The target is a DUF309 domain-containing protein from Sulfurospirillum. Its site is a mostly helical surface, with some loop residues, that combines an acidic stretch, nonpolar patches and several basic side chains.

Target sequence: MKAIEHFLEVVSKDEFVEGHEVLEEEWKRLKHTPMFENEAKILKGLINASTALALACKGKKEGAIRVWQTYEKYAPLIQITPSESQALYQKAQKLLAQKYTLYM

The binder is an antibody Fv with a heavy chain (HC) and a light chain (LC), and it starts as: VH: QVQLVQSGAEVKKPGSSVKVSCKASGGTSSFDFIHWVRQAPGQGLEWMGEIIAFDDFTDYNQRFKGRVTITADESTSTAYMELSSLRSEDTAVYYCARTVLTPWSWYLEIWGQGTLVTVSS VL: DIVMTQTPLSLSVTPGQPASISCRSSQSLPYFLGNHNLHWYLQKPGQSPQLLIYETKKLASGVPDRFSGSGSGTDFTLKISRVEAEDVGVYYCMQDLDDYDTFGQGTKLEIK

Predicted structure:
Amino acid sequence: MKAIEHFLEVVSKDEFVEGHEVLEEEWKRLKHTPMFENEAKILKGLINASTALALACKGKKEGAIRVWQTYEKYAPLIQITPSESQALYQKAQKLLAQKYTLYM
Amino acid sequence: QVQLVQSGAEVKKPGSSVKVSCKASGGTSSFDFIHWVRQAPGQGLEWMGEIIAFDDFTDYNQRFKGRVTITADESTSTAYMELSSLRSEDTAVYYCARTVLTPWSWYLEIWGQGTLVTVSS
Amino acid sequence: DIVMTQTPLSLSVTPGQPASISCRSSQSLPYFLGNHNLHWYLQKPGQSPQLLIYETKKLASGVPDRFSGSGSGTDFTLKISRVEAEDVGVYYCMQDLDDYDTFGQGTKLEIK
């Protein structure tokens, strides 16, 4: 299972801490390769969105808002970054928007 | 198995700063979720703050009035707590602790051995 | 801030006898959180604190079943059915609801 598919699964179940965890290794793998710079930033954004949701569920609303801003910074890259996973990143955007409405 | 190993005891003068380190060892897991707790001699536990390093999230006990800074270095798996403008009341054992996160609770499962900081003139 | 108040602050117990420690929070720990935000730690003499009970009643790994926890709302209790010499130390409750973790003042358990 690709890391992003695992992310979609756990975030759909409100397992937001796990959403942070499942993408971290893939982010580490990509961040050292200039070819994947934008995709690494997309992953950093998705990880921060999941952490923000975890913080919000814990009642840490101010911190959640600050952390979510990193996702907002990098999310636009999803539309312009060629990737085998582009459709899955777009699906993650939709899912995160739904969770934002529920918890933020 | 993860262990938290802290830096050694320090003796400091009032007005100076101290920086205590906390290194995660025995695993490759993230150490992102670290709390700092202190204990003055003969006293109870006092929460100082927390860090989620990857997300640049920190939160602090307001009682320290901005004297505490918590940082982390992912390359060395080490978290740091710096306390500035030291007073004699800051004499304490300083602990780091790794948080277990669930969707609903964040409890301190693994504790470092503690670092005694003595502030005296 | 949520203030955690422990009673008693000191407890002296004959080995084999039960012990009970109370922890009261200044605000209710809401039921929809399922008592997930109240934990107990033991600090044995000369040692770091160690997790004893998490989420009100769940025993940490390696903790014997003579320890139990209960409670809801503002009132929480740790019980030891039969105190042993290894149980000496200071017991702390802790809450992790909202922005700050706060500890009770501690309850020192001694053997008579």

All structures and binding effects described here come from computation rather than measurement. Numbering is sequential along each chain, not by an antibody scheme. Binder residues are marked HC or LC, and unmarked residues belong to the target.

At the outset, HC Phe54, HC Asp55 and HC Phe57 of CDR-H2 lie against the target's helices. In CDR-H3, HC Leu101 meets Val17, and HC Trp106 meets Leu55 and Lys58. HC Glu50 and HC Asp59 form salt bridges with Lys60, while the CDR-L3 backbone hydrogen-bonds to Lys58 and Lys60. Each variant is built on the running best, initially this design, and compared with it.

For LC Leu97→Tyr, predicted binding to the target is lower. The leucine, in CDR-L3, only grazes Lys58, but its neighbors supply backbone hydrogen bonds that a bulkier ring might disturb. The variant cannot be placed reliably on the target, so this remains a guess. The edit is dropped.

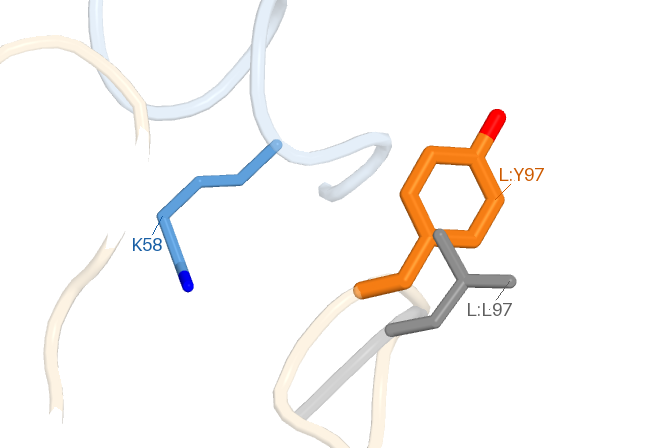
LC Leu97→Tyr beside target Lys58, with the old side chain in gray, the new one in orange and the target residue in blue. Each close-up shows one of several predicted models, with close polar atoms joined by dashes; the description keeps to bonds found in a majority of the models.

After HC Ser30→Tyr, HC Phe54→Tyr, HC Leu101→Phe and LC Asp96→Tyr, the binder is predicted to bind far more loosely. The serine has no stable contact, but the phenylalanine rests on Trp27, Lys44 and Ile47, the leucine on Val17, and the aspartate's backbone bonds to Lys58. Enlarging them all may crowd the interface, although no dependable structure emerges to assign blame. The starting design stays.

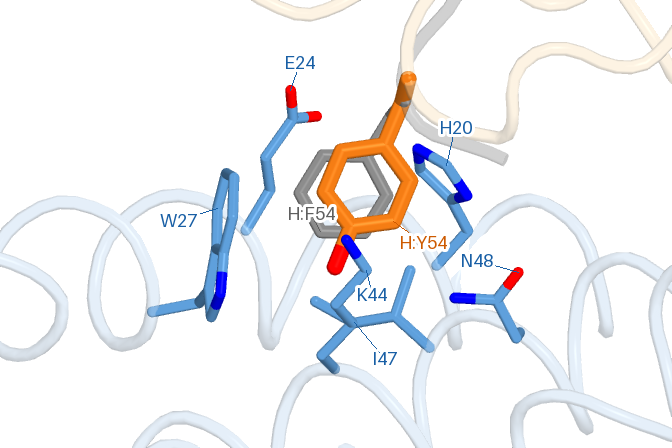
HC Phe54→Tyr with target His20, Glu24, Trp27, Lys44, Ile47 and Asn48.

The HC Phe57→Val variant's computed affinity decreases sharply. The original ring covers Leu55, Gly63 and Val67, and a helical glycine leaves room for a flat side chain to lie close. The new binding geometry is uncertain, but valine is probably too short to span this patch. Phenylalanine is retained.

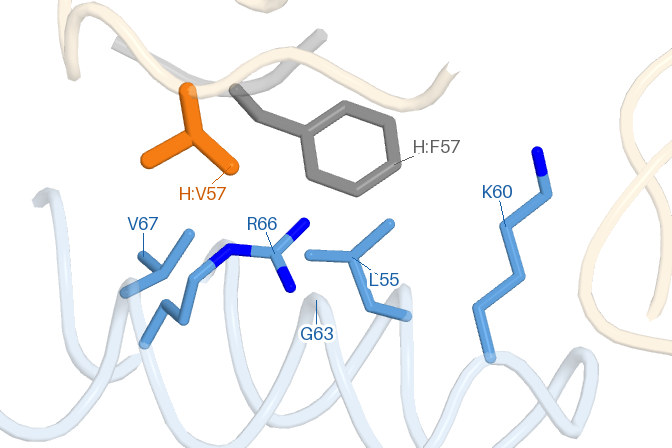
HC Phe57→Val with target Leu55, Lys60, Gly63, Arg66 and Val67.

HC Asp55→Gly appears to impair modelled binding severely. The aspartate hydrogen-bonds to His20 and Thr51 while fitting against Asn48 and Val67. Glycine has no side chain for either task and makes a loop more flexible, which may be why the variant finds no convincing position on the target. It is discarded.

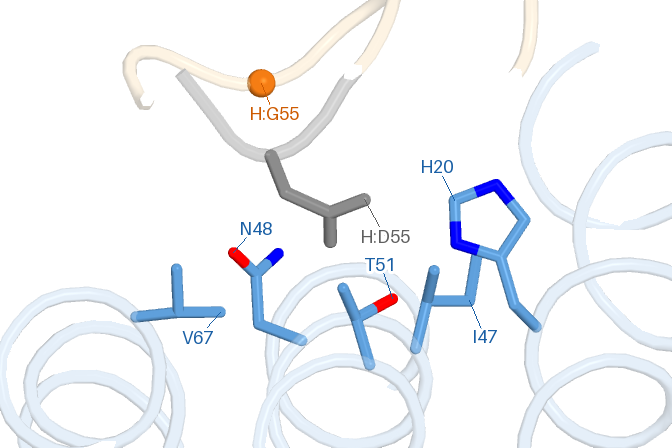
HC Asp55→Gly, laid onto the earlier design's pose, with target His20, Ile47, Asn48, Thr51 and Val67.

Introduced into the running best, HC Asp32→Ala, HC Phe57→Val, HC Pro103→Lys and HC Trp106→Thr produce a loss in predicted binding. Alanine removes a negative charge near Glu24, and lysine replaces a proline that brushes Asp14, but two aromatic groups that lean on Leu55 disappear. The loss is smaller than for HC Phe57→Val alone, suggesting some compensation, though the complex is too uncertain to show its source. The set is rejected.

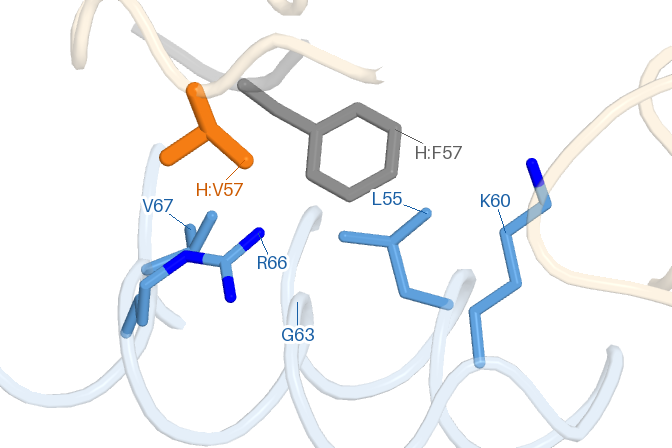
HC Phe57→Val in the combined variant, with target Leu55, Lys60, Gly63, Arg66 and Val67.

For HC Phe31→Ile, HC Pro103→Lys and LC Asp98→Gly, predicted binding is higher. The new CDR-H3 lysine forms a salt bridge with Asp14 and a hydrogen bond to target Tyr103, where proline hardly reached the surface. HC position 31 still has no lasting contact, and LC position 98 still only skims Lys58 and Lys60. Elsewhere, HC Asp32 settles against His20, and HC Glu74 approaches the like-charged Glu24. The lysine is a plausible contributor, but its effect is not isolated. All three edits enter the running best.

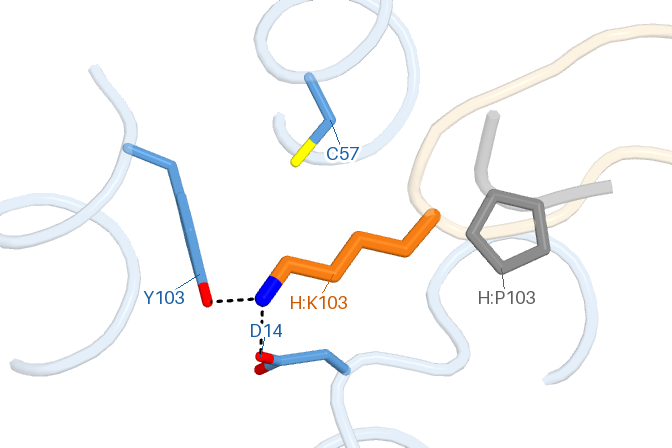
HC Pro103→Lys with target Asp14, Cys57 and Tyr103.

After HC Ile52→Leu, HC Asp55→Glu, LC Phe32→Pro and LC His36→Asn, the binder is expected to bind tighter. Glutamate preserves the hydrogen bonds to His20 and Thr51, leucine touches Thr51 more lightly than isoleucine, and neither CDR-L1 position engages the target steadily before or after. HC Phe57 gains contact with Arg66 and HC Glu74 no longer sits near Glu24, although HC Lys103 loses its bridge to Asp14. These mixed changes single out no cause. All four edits are carried forward.

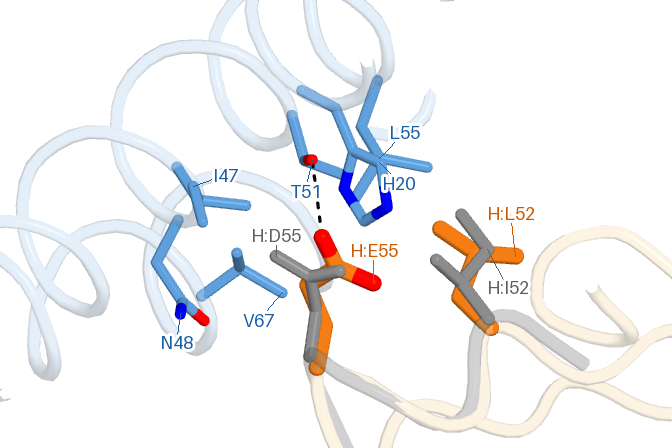
HC Asp55→Glu and HC Ile52→Leu with target His20, Ile47, Asn48, Thr51, Leu55 and Val67.

With HC Glu55→His, HC Ser105→Leu, LC Gly98→His and LC Asp99→Trp, computed affinity decreases. HC His55 keeps the hydrogen bond to Thr51 but not the one to His20, and HC Leu105 adds no contact. The edited CDR-L3 residues give up backbone bonds to Lys58 and Lys60, the tryptophan resting on Glu62 instead. The binder shifts and both salt bridges to Lys60 break, so new packing seems a poor exchange for these polar links. The running best is unchanged.

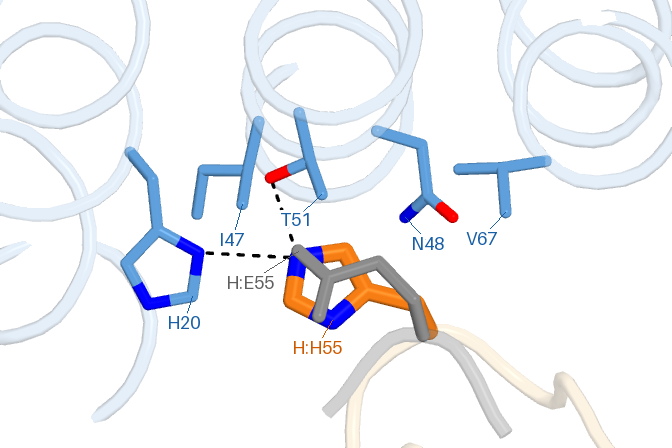
HC Glu55→His with target His20, Ile47, Asn48, Thr51 and Val67.

LC Tyr100→Pro appears to impair predicted binding. The tyrosine makes only a glancing contact with Lys60, and proline makes none. However, neighboring LC Asp99 loses its backbone bond to Lys60, and HC Phe57 parts from Arg66. Proline's restricted backbone may reshape CDR-L3, and the edit is not kept.

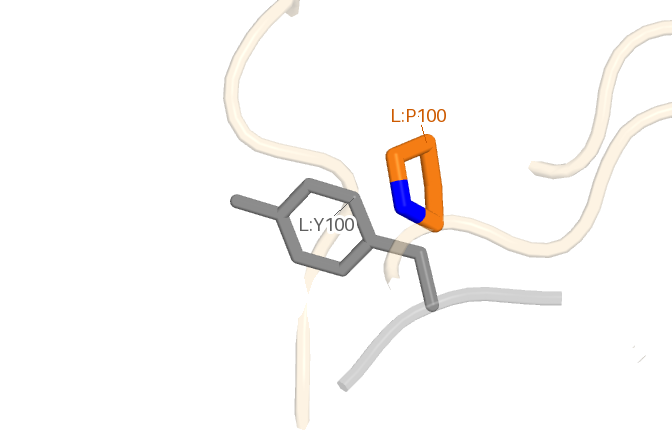
LC Tyr100→Pro, with no target residue near enough to be drawn.

Introduced together, HC Thr58→Lys, HC Trp106→Tyr and LC Asp96→Ser produce a loss in modelled binding. Tryptophan spans Ala54, Leu55 and Lys58, whereas tyrosine reaches only Lys58. The serine gains a backbone bond to Lys58, and the new lysine, like the threonine, merely brushes Arg66. Reduced aromatic coverage and a more positive charge facing basic residues could each contribute. None of the edits is adopted.

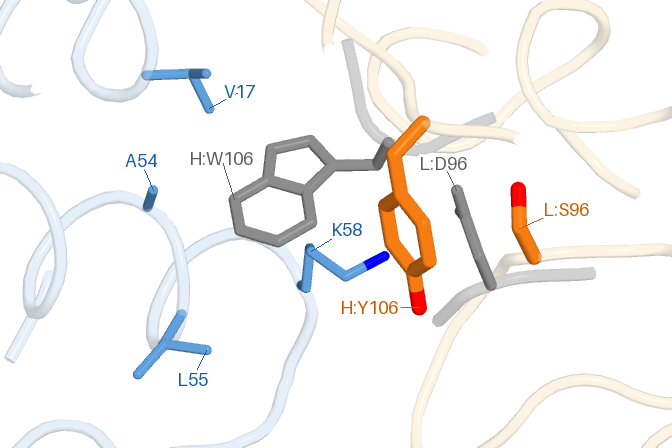
HC Trp106→Tyr and LC Asp96→Ser with target Val17, Ala54, Leu55 and Lys58.

For LC Asn37→Leu, predicted binding is higher. The CDR-L1 asparagine has no stable partner on the target, but leucine lies against Lys58. A lysine's charge sits at the end of a hydrocarbon stem, which likely suits this nonpolar neighbor. Elsewhere, HC Lys103 gains backbone-to-backbone hydrogen bonds with Val17 and Glu18 and nestles against Glu18. This variant becomes the running best.

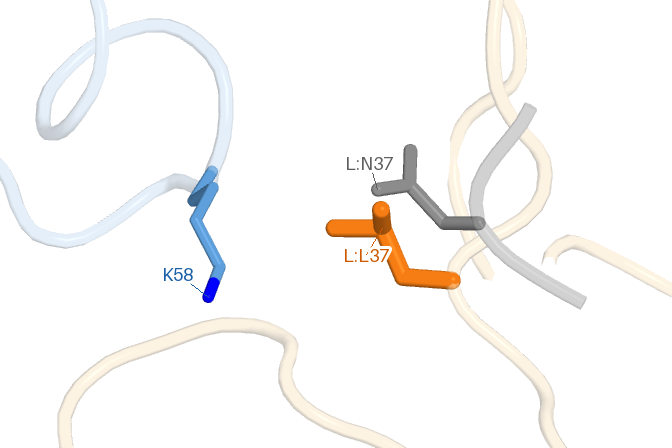
LC Asn37→Leu with target Lys58.

After HC Ser30→Thr, HC Ser105→Asn and HC Trp106→Thr, the binder is expected to bind much more loosely. The serine edits alter only marginal contacts. HC Thr106 offers a hydrogen bond to Lys58 in place of the tryptophan's broad contact with Val17, Leu55 and Lys58, and HC Lys103 loses its backbone bonds to Val17 and Glu18. CDR-H3 seems less well seated, and the variant is set aside.

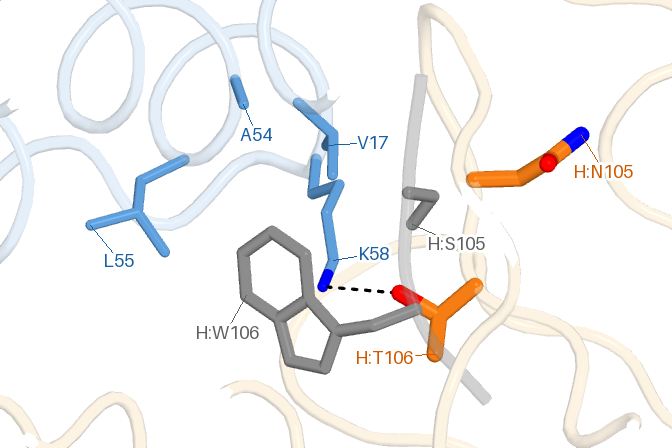
HC Trp106→Thr and HC Ser105→Asn with target Val17, Ala54, Leu55 and Lys58.

With HC Glu50→Leu, HC Phe54→Gly and HC Trp104→Val, computed affinity decreases greatly. Leucine cannot form the salt bridge to Lys60. Glycine leaves only a backbone bond to Lys44 where the ring met His20, Trp27, Lys44 and Ile47, and valine abandons the tryptophan's contact with Glu15. HC Lys103 again loses its bonds to Val17 and Glu18, though LC Asp96 gains a backbone bond to Lys58. Any of these losses could matter, and the edits are dropped.

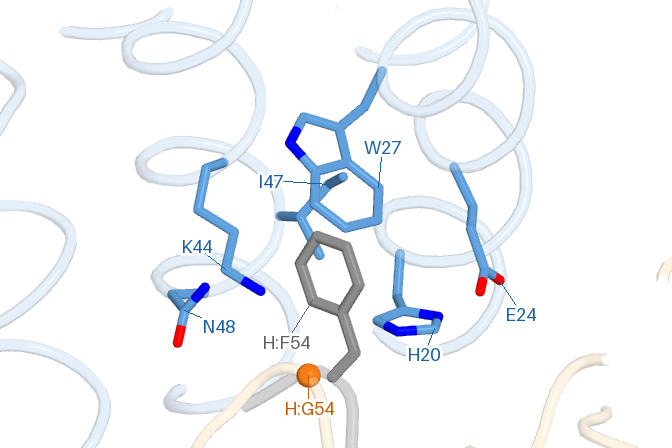
HC Phe54→Gly with target His20, Glu24, Trp27, Lys44, Ile47 and Asn48.

HC Trp106→Thr on its own appears to impair modelled binding. Threonine scarcely reaches Lys58 and misses Val17 and Leu55. HC Phe33 also leaves His20, HC Leu101 leaves Glu21, and HC Lys103 loses the salt bridge it makes with Glu15 in the running best. A new backbone bond from HC Thr58 to Arg66 evidently does not compensate, and tryptophan stays. The loss is smaller than when the two serine edits accompany this one, suggesting that they add to the damage in that combination.

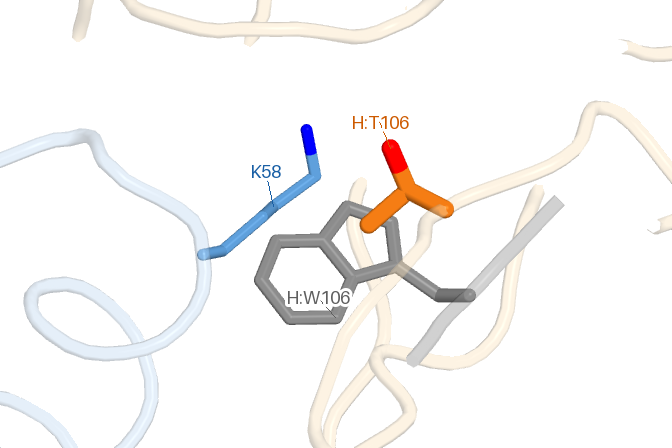
HC Trp106→Thr with target Lys58, the old binder laid onto the new pose.

Introduced into the running best, HC Glu50→Tyr, HC Phe57→Tyr, HC Leu101→Val and LC Asp101→Ile produce a loss in predicted binding. The binder shifts, and Lys60 loses its salt bridges with HC Glu50 and HC Asp59, along with a faint contact with LC Asp101. HC Tyr57 misses Leu55, and HC Val101 misses Glu21. New contacts, such as HC Leu52 with Leu55, apparently cannot offset these changes. The set is rejected.

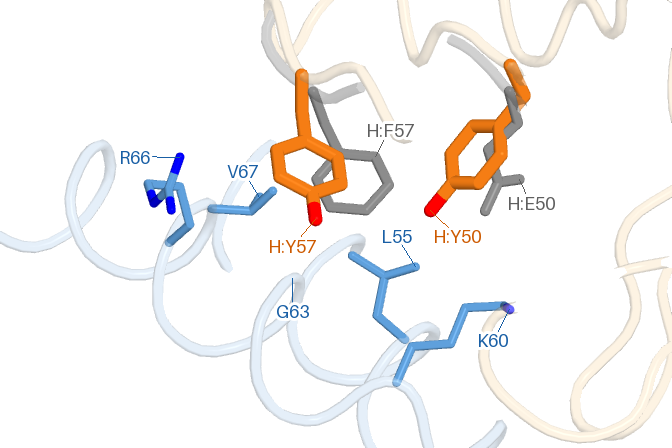
HC Phe57→Tyr and HC Glu50→Tyr with target Leu55, Lys60, Gly63, Arg66 and Val67.

For HC Trp104→Thr, predicted binding is far lower. Tryptophan lies against Glu15, which threonine only grazes. Adjacent HC Lys103 loses both its salt bridge to Glu15 and its backbone bonds to Val17 and Glu18. The large ring thus seems to hold its neighbor in place as well as touching the target. New contacts from HC Ser30 to Glu24 and LC Leu97 to Lys58 do not rescue the variant, and tryptophan is retained.

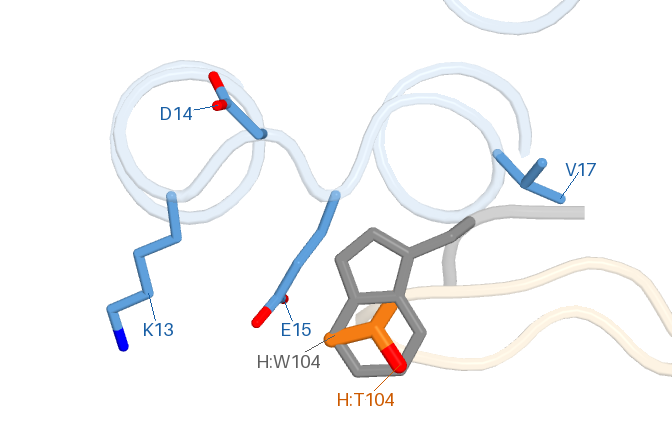
HC Trp104→Thr with target Lys13, Asp14, Glu15 and Val17.

After HC Leu52→Ile, HC Asp59→Trp and LC Leu37→Asp, the binder is predicted to bind far more loosely. Each new residue finds a partner: isoleucine meets Thr51 and Leu55, tryptophan meets Leu55 and Lys60, and aspartate replaces packing against Lys58 with a salt bridge. Yet Lys60 loses both its salt bridges, HC Phe54 leaves His20, and HC Phe57 leaves Leu55. Locally reasonable contacts seem to come at the expense of established ones, and the running best stands.

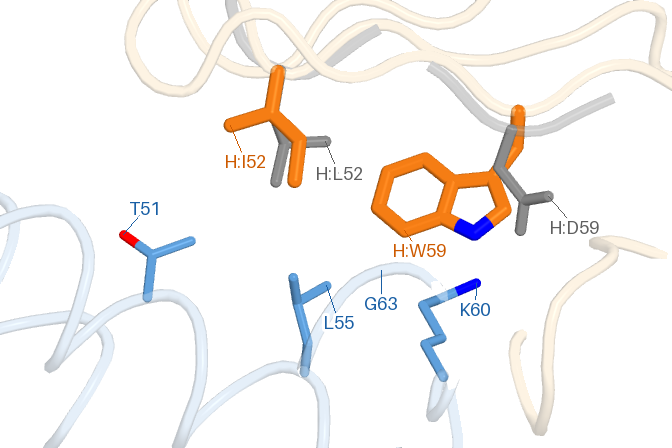
HC Asp59→Trp and HC Leu52→Ile with target Thr51, Leu55, Lys60 and Gly63.

The HC Leu101→Lys variant's computed affinity is roughly maintained. Lysine preserves the leucine's contacts with Val17 and Glu21 and adds a salt bridge to Glu18. Meanwhile, HC Ile31 replaces HC Phe33 against His20, and LC Gly98 loses a backbone bond to Lys60. That loss, or the cost of drawing charges out of water, may cancel the new bridge. The edit is not carried forward.

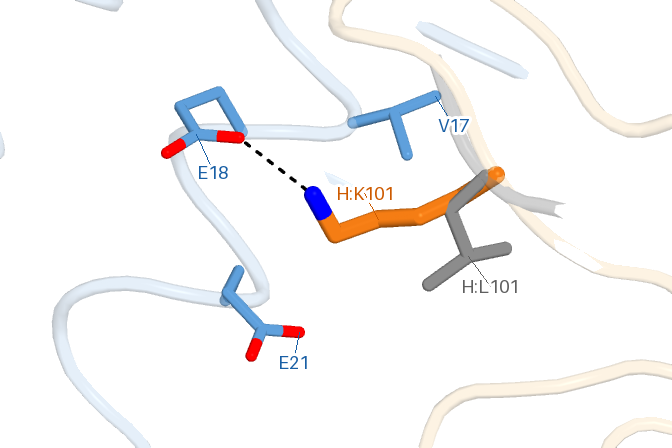
HC Leu101→Lys with target Val17, Glu18 and Glu21.

The overall best design carries HC Phe31→Ile, HC Ile52→Leu, HC Asp55→Glu, HC Pro103→Lys, LC Phe32→Pro, LC His36→Asn, LC Asn37→Leu and LC Asp98→Gly. Its interface is confidently modelled, and it is predicted to bind far better than the start.

Final sequence: VH: QVQLVQSGAEVKKPGSSVKVSCKASGGTSSIDFIHWVRQAPGQGLEWMGEILAFEDFTDYNQRFKGRVTITADESTSTAYMELSSLRSEDTAVYYCARTVLTKWSWYLEIWGQGTLVTVSS VL: DIVMTQTPLSLSVTPGQPASISCRSSQSLPYPLGNNLLHWYLQKPGQSPQLLIYETKKLASGVPDRFSGSGSGTDFTLKISRVEAEDVGVYYCMQDLGDYDTFGQGTKLEIK

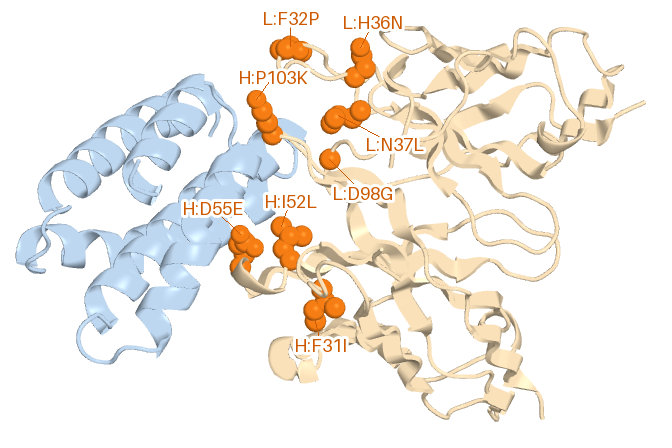
The whole final complex, with the target in pale blue, the binder in pale orange and side chains that differ from the start as orange spheres.

Against this target, the predictions favor large aromatic groups supported by well-placed polar contacts. In CDR-H2, they favor HC Phe57 over Leu55, Gly63 and Val67, and an acidic side chain at HC position 55 to bond with His20 and Thr51. In CDR-H3, they favor HC Trp104 against Glu15 and HC Trp106 across Val17, Leu55 and Lys58, while HC position 101 accepts leucine or lysine. Nonpolar LC Leu37 suits Lys58.

Evidence from combined edits also supports HC Phe54 beside Trp27 and Ile47, HC Lys103 along the acidic stretch, and the acids HC Glu50 and HC Asp59 paired with Lys60. The predictions argue against shrinking the aromatic anchors, removing those acids, or placing proline or additional bulky rings in CDR-L3, whose backbone holds Lys58 and Lys60.